Student: The target is a bacterial acetolactate synthase small subunit: MYDTIIELRVRNHPGVMSHITGLFSRRAFNLEGIICGPVGDGTQSRMILLVNKNHRLDQMIKQLEKLYDVLAVSIREDTDRVHYPWVYGQG

The starting binder is a nanobody: ELQLVESGGGLVQAGGSLTVSCAASGRSYRIFNMGWSRQAPGKERELVAGITYRGDTKYADSVKGRFTISRDNAKNTLYLQMNSLKPEDTAMYYCAAAVIYRRDFNLDGDFEYWGQGTQVTVSG

Folding the sequences together gives this model.
Amino acid sequence: MYDTIIELRVRNHPGVMSHITGLFSRRAFNLEGIICGPVGDGTQSRMILLVNKNHRLDQMIKQLEKLYDVLAVSIREDTDRVHYPWVYGQG
Amino acid sequence: ELQLVESGGGLVQAGGSLTVSCAASGRSYRIFNMGWSRQAPGKERELVAGITYRGDTKYADSVKGRFTISRDNAKNTLYLQMNSLKPEDTAMYYCAAAVIYRRDFNLDGDFEYWGQGTQVTVSG
């Protein structure tokens, strides 16, 4: 299903989610799941992108770093024990 | 958890050269930024060099032109080449790493993980 979690902190600006998902779409990089919501005082959002790693991942990270609205990125590649049960429909 | 292990320290004569290295292991997180700090006896720890995942570097003024930081992302290994060593470079040298990319990266403390250090002693 997914083996990599990209977590972003972003400015909560109109169009930021569309811009980020568009980067993946334009490079034929499939997003297996997306979780997004505001944090703190609502001026920022947390985006969690669920993906399968491939040879394009390093370039995708570089493109995310270039986006003005992306404030922070972390990447977890531990495939076995990190998942979001609500993404699988388990409630 | 992420572990950082430094090596390559030792005794060197003033004017000499030495390379210290740092191996990172243990966690699945991508390491974005790495750096070297040093602490001499009776002094506060100071950051001397940092490097991003993309290879952008920064240096403290006291080491510019003499020290070169580099990394091998495939091996998660960090290096510090130290040339023209002076007695004031004598210190415990610590490896540091961050697993969070931040747009405002700088030398002052964006690092989350630290090694136990390797001693560099420069005799005059």

Where do they meet?

Tutor: Nanobody loops CDR1 and CDR3 lie along the target's Leu71 to Arg76 strand, and all three CDRs reach a helix carrying Asp58, Ile61, Lys62 and Glu65. Numbering is sequential along each chain. All structures and outcomes here are computed predictions of binding, not measurements.

Student: The first round changes phenylalanine 32 to methionine. What happens?

Tutor: Phe32, in CDR1, rests against the target's Ile61, Val73, Ser74 and Ile75. Predicted affinity falls sharply, and the variant cannot be placed reliably. A flexible chain probably covers this largely hydrophobic patch less well than a ring.

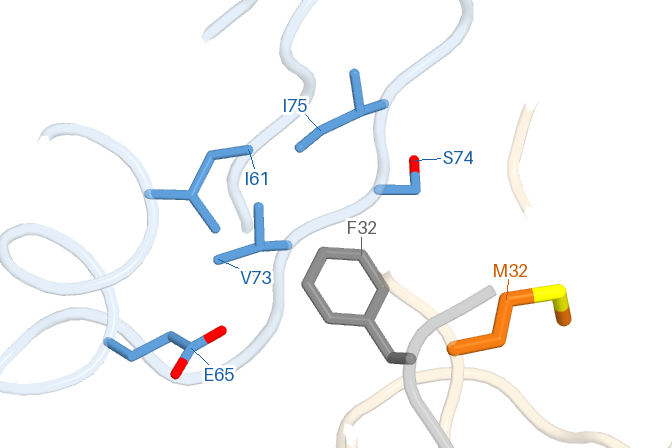
Phenylalanine 32 (gray) to methionine (orange), overlaid on the earlier pose, with target Ile61, Val73 and Ile75 in blue. Each close-up shows one of several predicted models, with close polar atoms joined by dashes; only those that persist from model to model count as bonds in the text.

Student: And arginine 30 to isoleucine?

Tutor: CDR1's Arg30 forms salt bridges with target Asp58 and Glu77, and meets Ile75 through packing and a backbone hydrogen bond. The mutation is predicted to destabilize the complex greatly. No dependable pose emerges; a short, branched, uncharged residue may suit these acidic surroundings poorly.

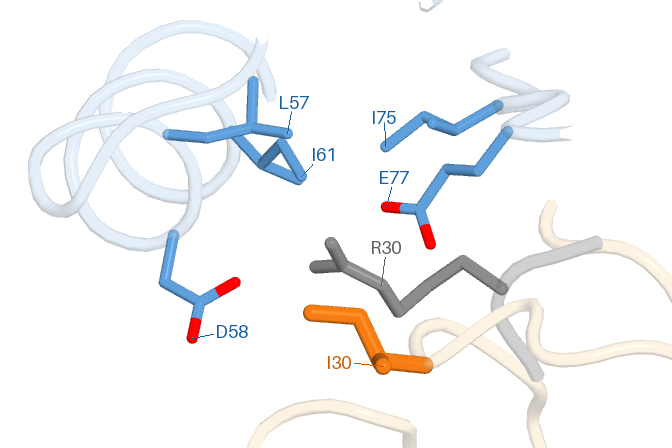
Arginine 30 to isoleucine, overlaid on the earlier pose near target Asp58, Ile75 and Glu77.

Student: What about arginine 30 to lysine?

Tutor: With the same contacts at stake, predicted affinity holds level, so arginine stays. Lysine lacks both salt bridges but keeps hold of target Ile75 and adds packing against Ile61. A long, positive side chain seems to matter more than those particular bridges.

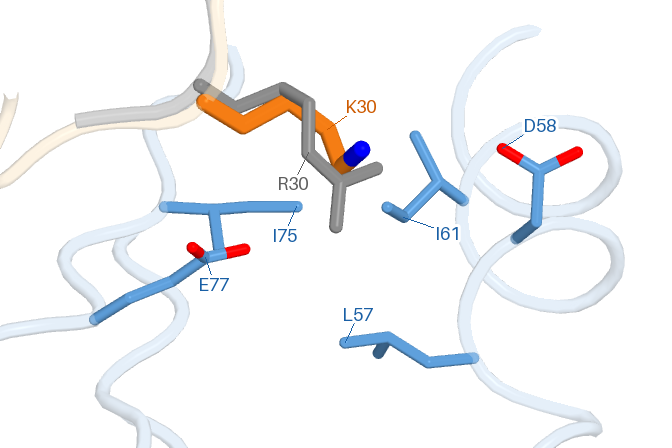
Arginine 30 to lysine, beside target Asp58, Ile61 and Ile75.

Student: Next door, tyrosine 29 to arginine?

Tutor: Tyr29 leans on target Arg76 and hydrogen-bonds to it. The score hardly moves, and tyrosine remains. Arg29 bonds to the target's Ile75 backbone but sits near the like charge of Arg76, while binder Arg30 loses two polar links. Gains and losses may cancel.

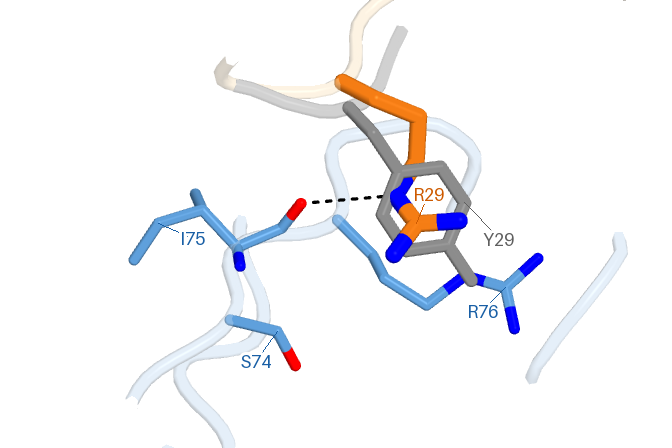
Tyrosine 29 to arginine, with target Ile75 and Arg76.

Student: How does serine 28 to glutamate fare?

Tutor: Ser28, also in CDR1, shares a backbone hydrogen bond with target Glu77. The variant is far inferior by the score. Its placement is uncertain, but glutamate's reach might bring its charge too near the target's Glu77 and Asp78.

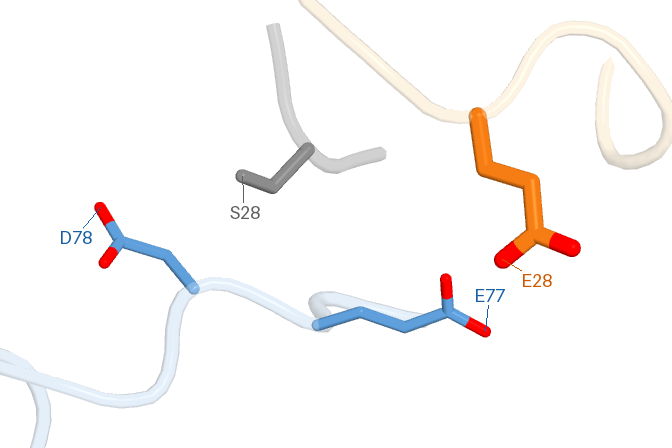
Serine 28 to glutamate, overlaid on the earlier pose beside target Glu77 and Asp78.

Student: In CDR3, tyrosine 101 to tryptophan?

Tutor: Tyr101 lies against target Glu65 and Val73, hydrogen-bonding to the backbone of each. Predicted affinity rises greatly, making this the best design so far. Tryptophan gives up the bond to Glu65, retains the rest and also covers target Ala72. Its broader ring probably buries more surface between helix and strand.

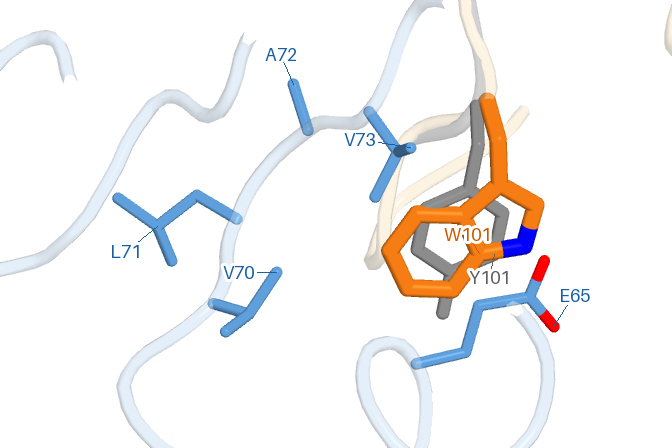
Tyrosine 101 to tryptophan, against target Glu65, Ala72 and Val73.

Student: With Trp101 in place, tyrosine 29 to glycine?

Tutor: Tyr29 still rests on target Arg76. The mutation is predicted to stabilize the complex and is carried forward. Glycine only grazes the target, but binder Ser28 gains packing against Glu77 and binder Arg54 a salt bridge to Asp58, although Arg30 loses its bridge to Glu77. Added flexibility may let the loop settle differently.

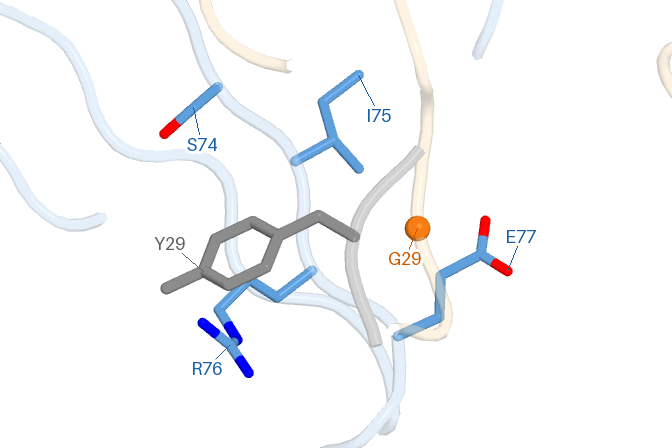
Tyrosine 29 to glycine, near target Ile75, Arg76 and Glu77.

Student: What does glycine 26 to glutamine do?

Tutor: Gly26, in CDR1, just brushes target Arg81. Predicted affinity is essentially unchanged, so glycine stays. Glutamine finds no lasting partner, suggesting a position outside the interface.

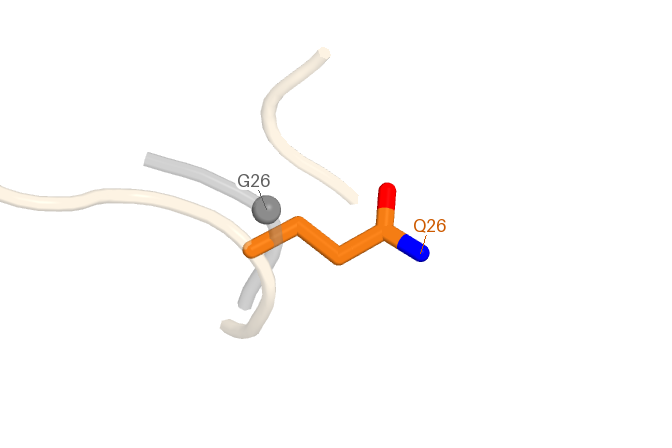
Glycine 26 to glutamine, with no target residue close enough to draw.

Student: And glycine 29 to phenylalanine?

Tutor: Gly29 lightly touches target Ile75, Arg76 and Glu77. Predicted affinity falls steeply, leaving no trustworthy pose. The ring might disturb the loop's arrangement, but tyrosine and arginine are accommodated in earlier rounds, so bulk alone cannot explain so large a loss.

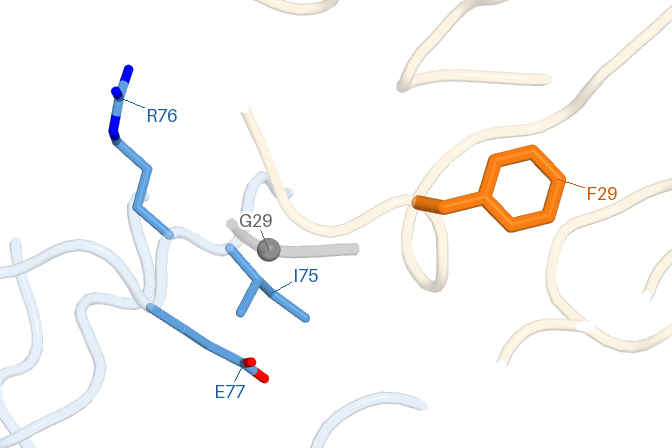
Glycine 29 to phenylalanine, overlaid on the earlier pose near target Ile75, Arg76 and Glu77.

Student: In CDR2, arginine 54 to phenylalanine?

Tutor: Arg54 bridges to target Asp58 and Glu65 while pressing against the positive Lys62. The two designs rank about equally, and arginine is retained. Phenylalanine lies against Asp58 and Lys62; that packing, with less repulsion, may offset the missing salt bridges.

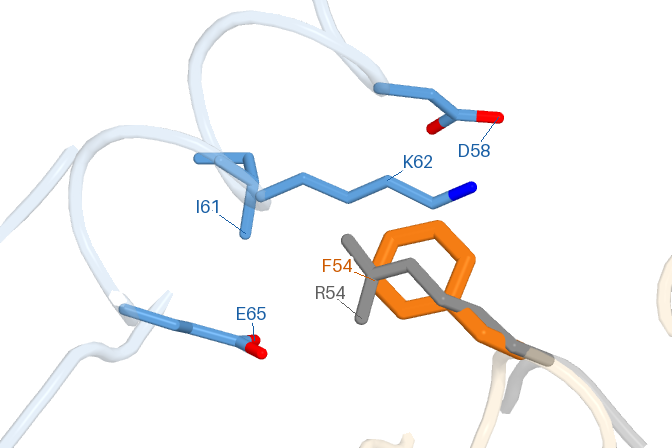
Arginine 54 to phenylalanine, facing target Asp58, Lys62 and Glu65.

Student: What about leucine 107 to tryptophan?

Tutor: Leu107, in CDR3, has no persistent contact with the target. The variant is superior by the score and becomes the best design so far. Tryptophan has no such contact either, so the contacts leave this gain unexplained.

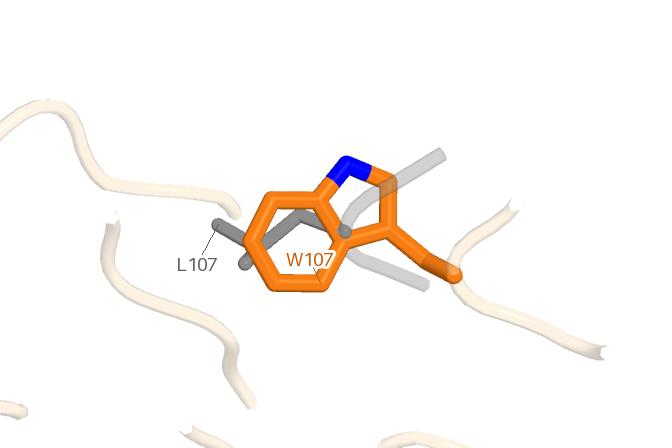
Leucine 107 to tryptophan, with no target residue within drawing range.

Student: On that design, phenylalanine 32 to leucine?

Tutor: Phe32 now sits on target Ile61, Val73 and Ile75. A large destabilization of the complex is predicted. Leucine merely skims Val73, suggesting that hydrophobicity without the ring's reach is insufficient.

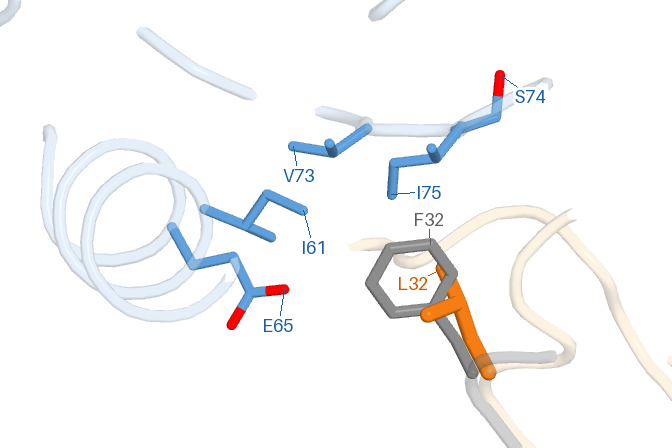
Phenylalanine 32 to leucine, by target Ile61, Val73 and Ile75.

Student: And phenylalanine 32 to isoleucine?

Tutor: This replaces the same ring on the same patch, and predicted affinity falls heavily. Isoleucine scarcely reaches target Ile75, and binder Arg30 loses its packing against Ile61. The branched shape apparently cannot fill the space.

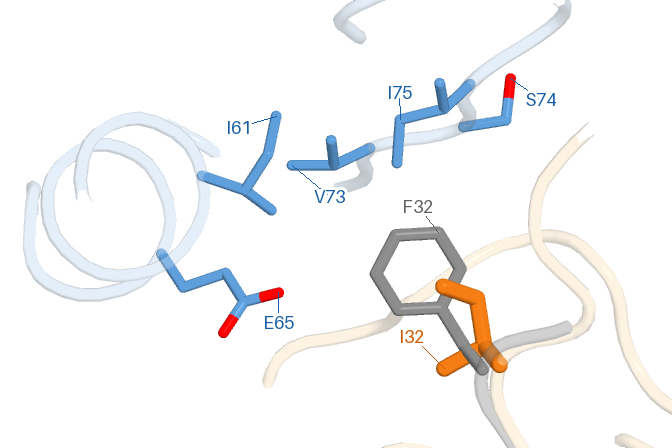
Phenylalanine 32 to isoleucine, with target Ile61, Val73 and Ile75.

Student: How about serine 28 to aspartate?

Tutor: Ser28 has its backbone bond to target Glu77 and nestles against Glu77 and Asp78. Predicted affinity stays about even, so serine remains. Aspartate keeps those contacts and adds a backbone bond to Asp78. Charge alone therefore seems not to explain the glutamate result; length may matter, though the surrounding design also differs.

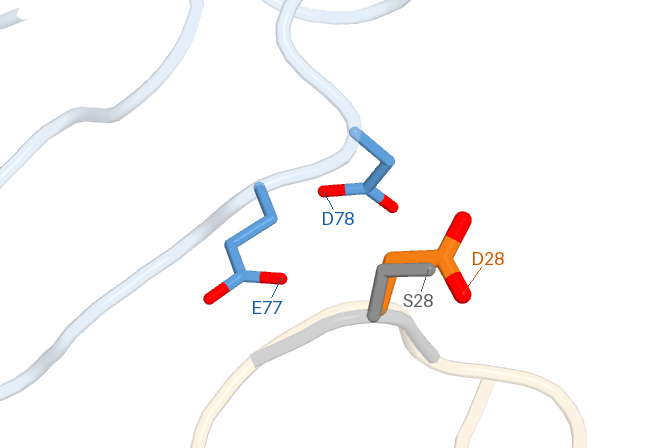
Serine 28 to aspartate, beside target Glu77 and Asp78.

Student: Arginine 103 to lysine?

Tutor: CDR3's Arg103 hydrogen-bonds to the target backbone at Glu65, Leu67 and Val70, touches Tyr68, and pairs backbones with Leu71. The score shows no real difference, and arginine stays. Lysine preserves the Leu67 and Leu71 bonds and adds packing against Leu71, which appears sufficient.

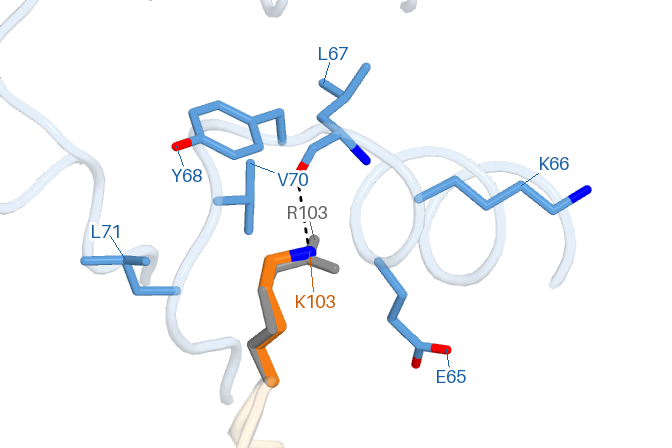
Arginine 103 to lysine, among target Glu65, Leu67, Tyr68 and Leu71.

Student: What comes of tryptophan 101 to phenylalanine?

Tutor: Trp101 spans target Glu65, Leu71, Ala72 and Val73. Phenylalanine is inferior by the score. It keeps the backbone bond to Val73 but loses packing with Leu71 and Ala72, supporting the idea that ring area counts.

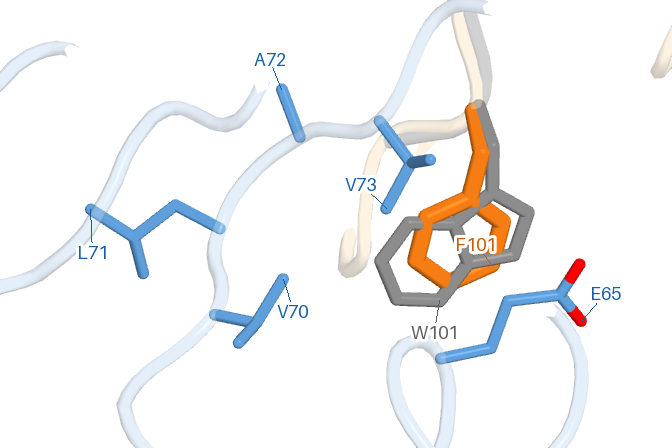
Tryptophan 101 to phenylalanine, with target Glu65, Leu71, Ala72 and Val73.

Student: And phenylalanine 32 to valine?

Tutor: Phe32 still covers target Ile61, Val73 and Ile75. The mutation is predicted to destabilize the complex severely. Valine makes no lasting contact, and binder Arg30 trades target Asp58 and Ile61 for a bridge to Glu65. Valine is probably too short for the patch.

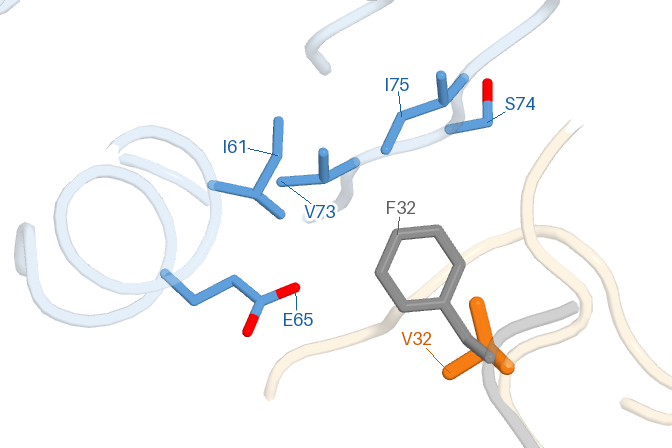
Phenylalanine 32 to valine, near target Ile61, Val73 and Ile75.

Student: What about isoleucine 100 to aspartate?

Tutor: Ile100, in CDR3, has only glancing contact with target Ala72, Val73 and Ser74. Predicted affinity falls a long way, and no reliable pose results. Those light contacts explain little, though a charge beside the strand might be costly to shield from water.

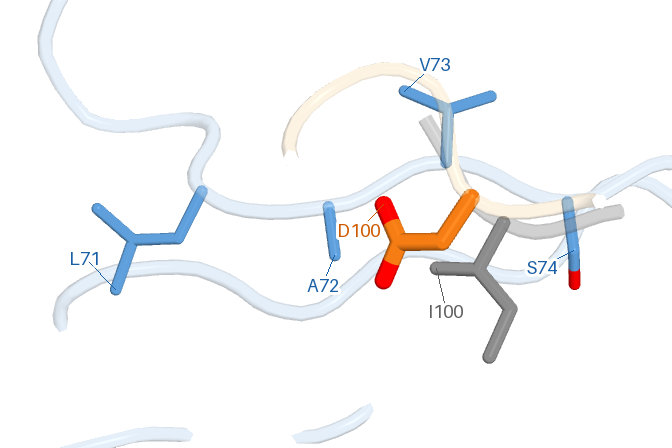
Isoleucine 100 to aspartate, overlaid on the earlier pose by target Ala72, Val73 and Ser74.

Student: And its neighbor, valine 99 to isoleucine?

Tutor: Val99 grazes target Val73 and Ser74. The round is effectively a tie, so valine stays. Isoleucine touches them just as lightly, and binder Arg103 gains packing against target Leu71. There seems to be room for the extra carbon, but little use for it.

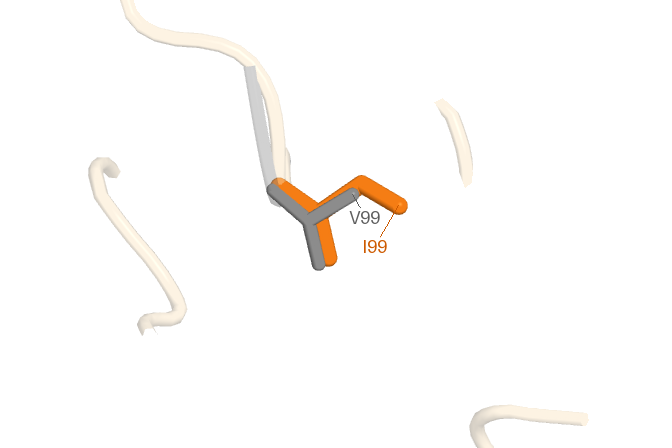
Valine 99 to isoleucine, with no target residue near enough to show.

Student: Which design is best overall?

Tutor: The one combining tyrosine 101 to tryptophan, tyrosine 29 to glycine and leucine 107 to tryptophan: ELQLVESGGGLVQAGGSLTVSCAASGRSGRIFNMGWSRQAPGKERELVAGITYRGDTKYADSVKGRFTISRDNAKNTLYLQMNSLKPEDTAMYYCAAAVIWRRDFNWDGDFEYWGQGTQVTVSG

Its predicted affinity is far above that of the start, and its interface is modelled with confidence.

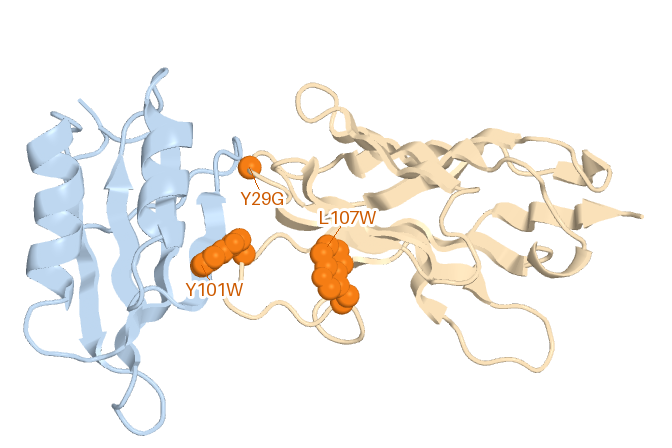
The final complex, with the target pale blue, the binder pale orange and the changed side chains as orange spheres.

Student: So what does this target want from a binder?

Tutor: The predictions favor two aromatic anchors: Phe32 on the target's Ile61, Val73 and Ile75, and Trp101 across Glu65 and the strand. Backbone hydrogen bonds from binder positions 28, 101 and 103 accompany them. Long, positive side chains suit 30 and 103, where arginine and lysine rank alike, while 54 accepts arginine or phenylalanine. Glycine is preferred at 29 and, for unclear reasons, tryptophan at 107.

They disfavor non-aromatic replacements at 32, smaller rings at 101, isoleucine at 30, phenylalanine at 29, glutamate at 28 and aspartate at 100. Even binder positions that hardly touch the target can shift predicted affinity considerably.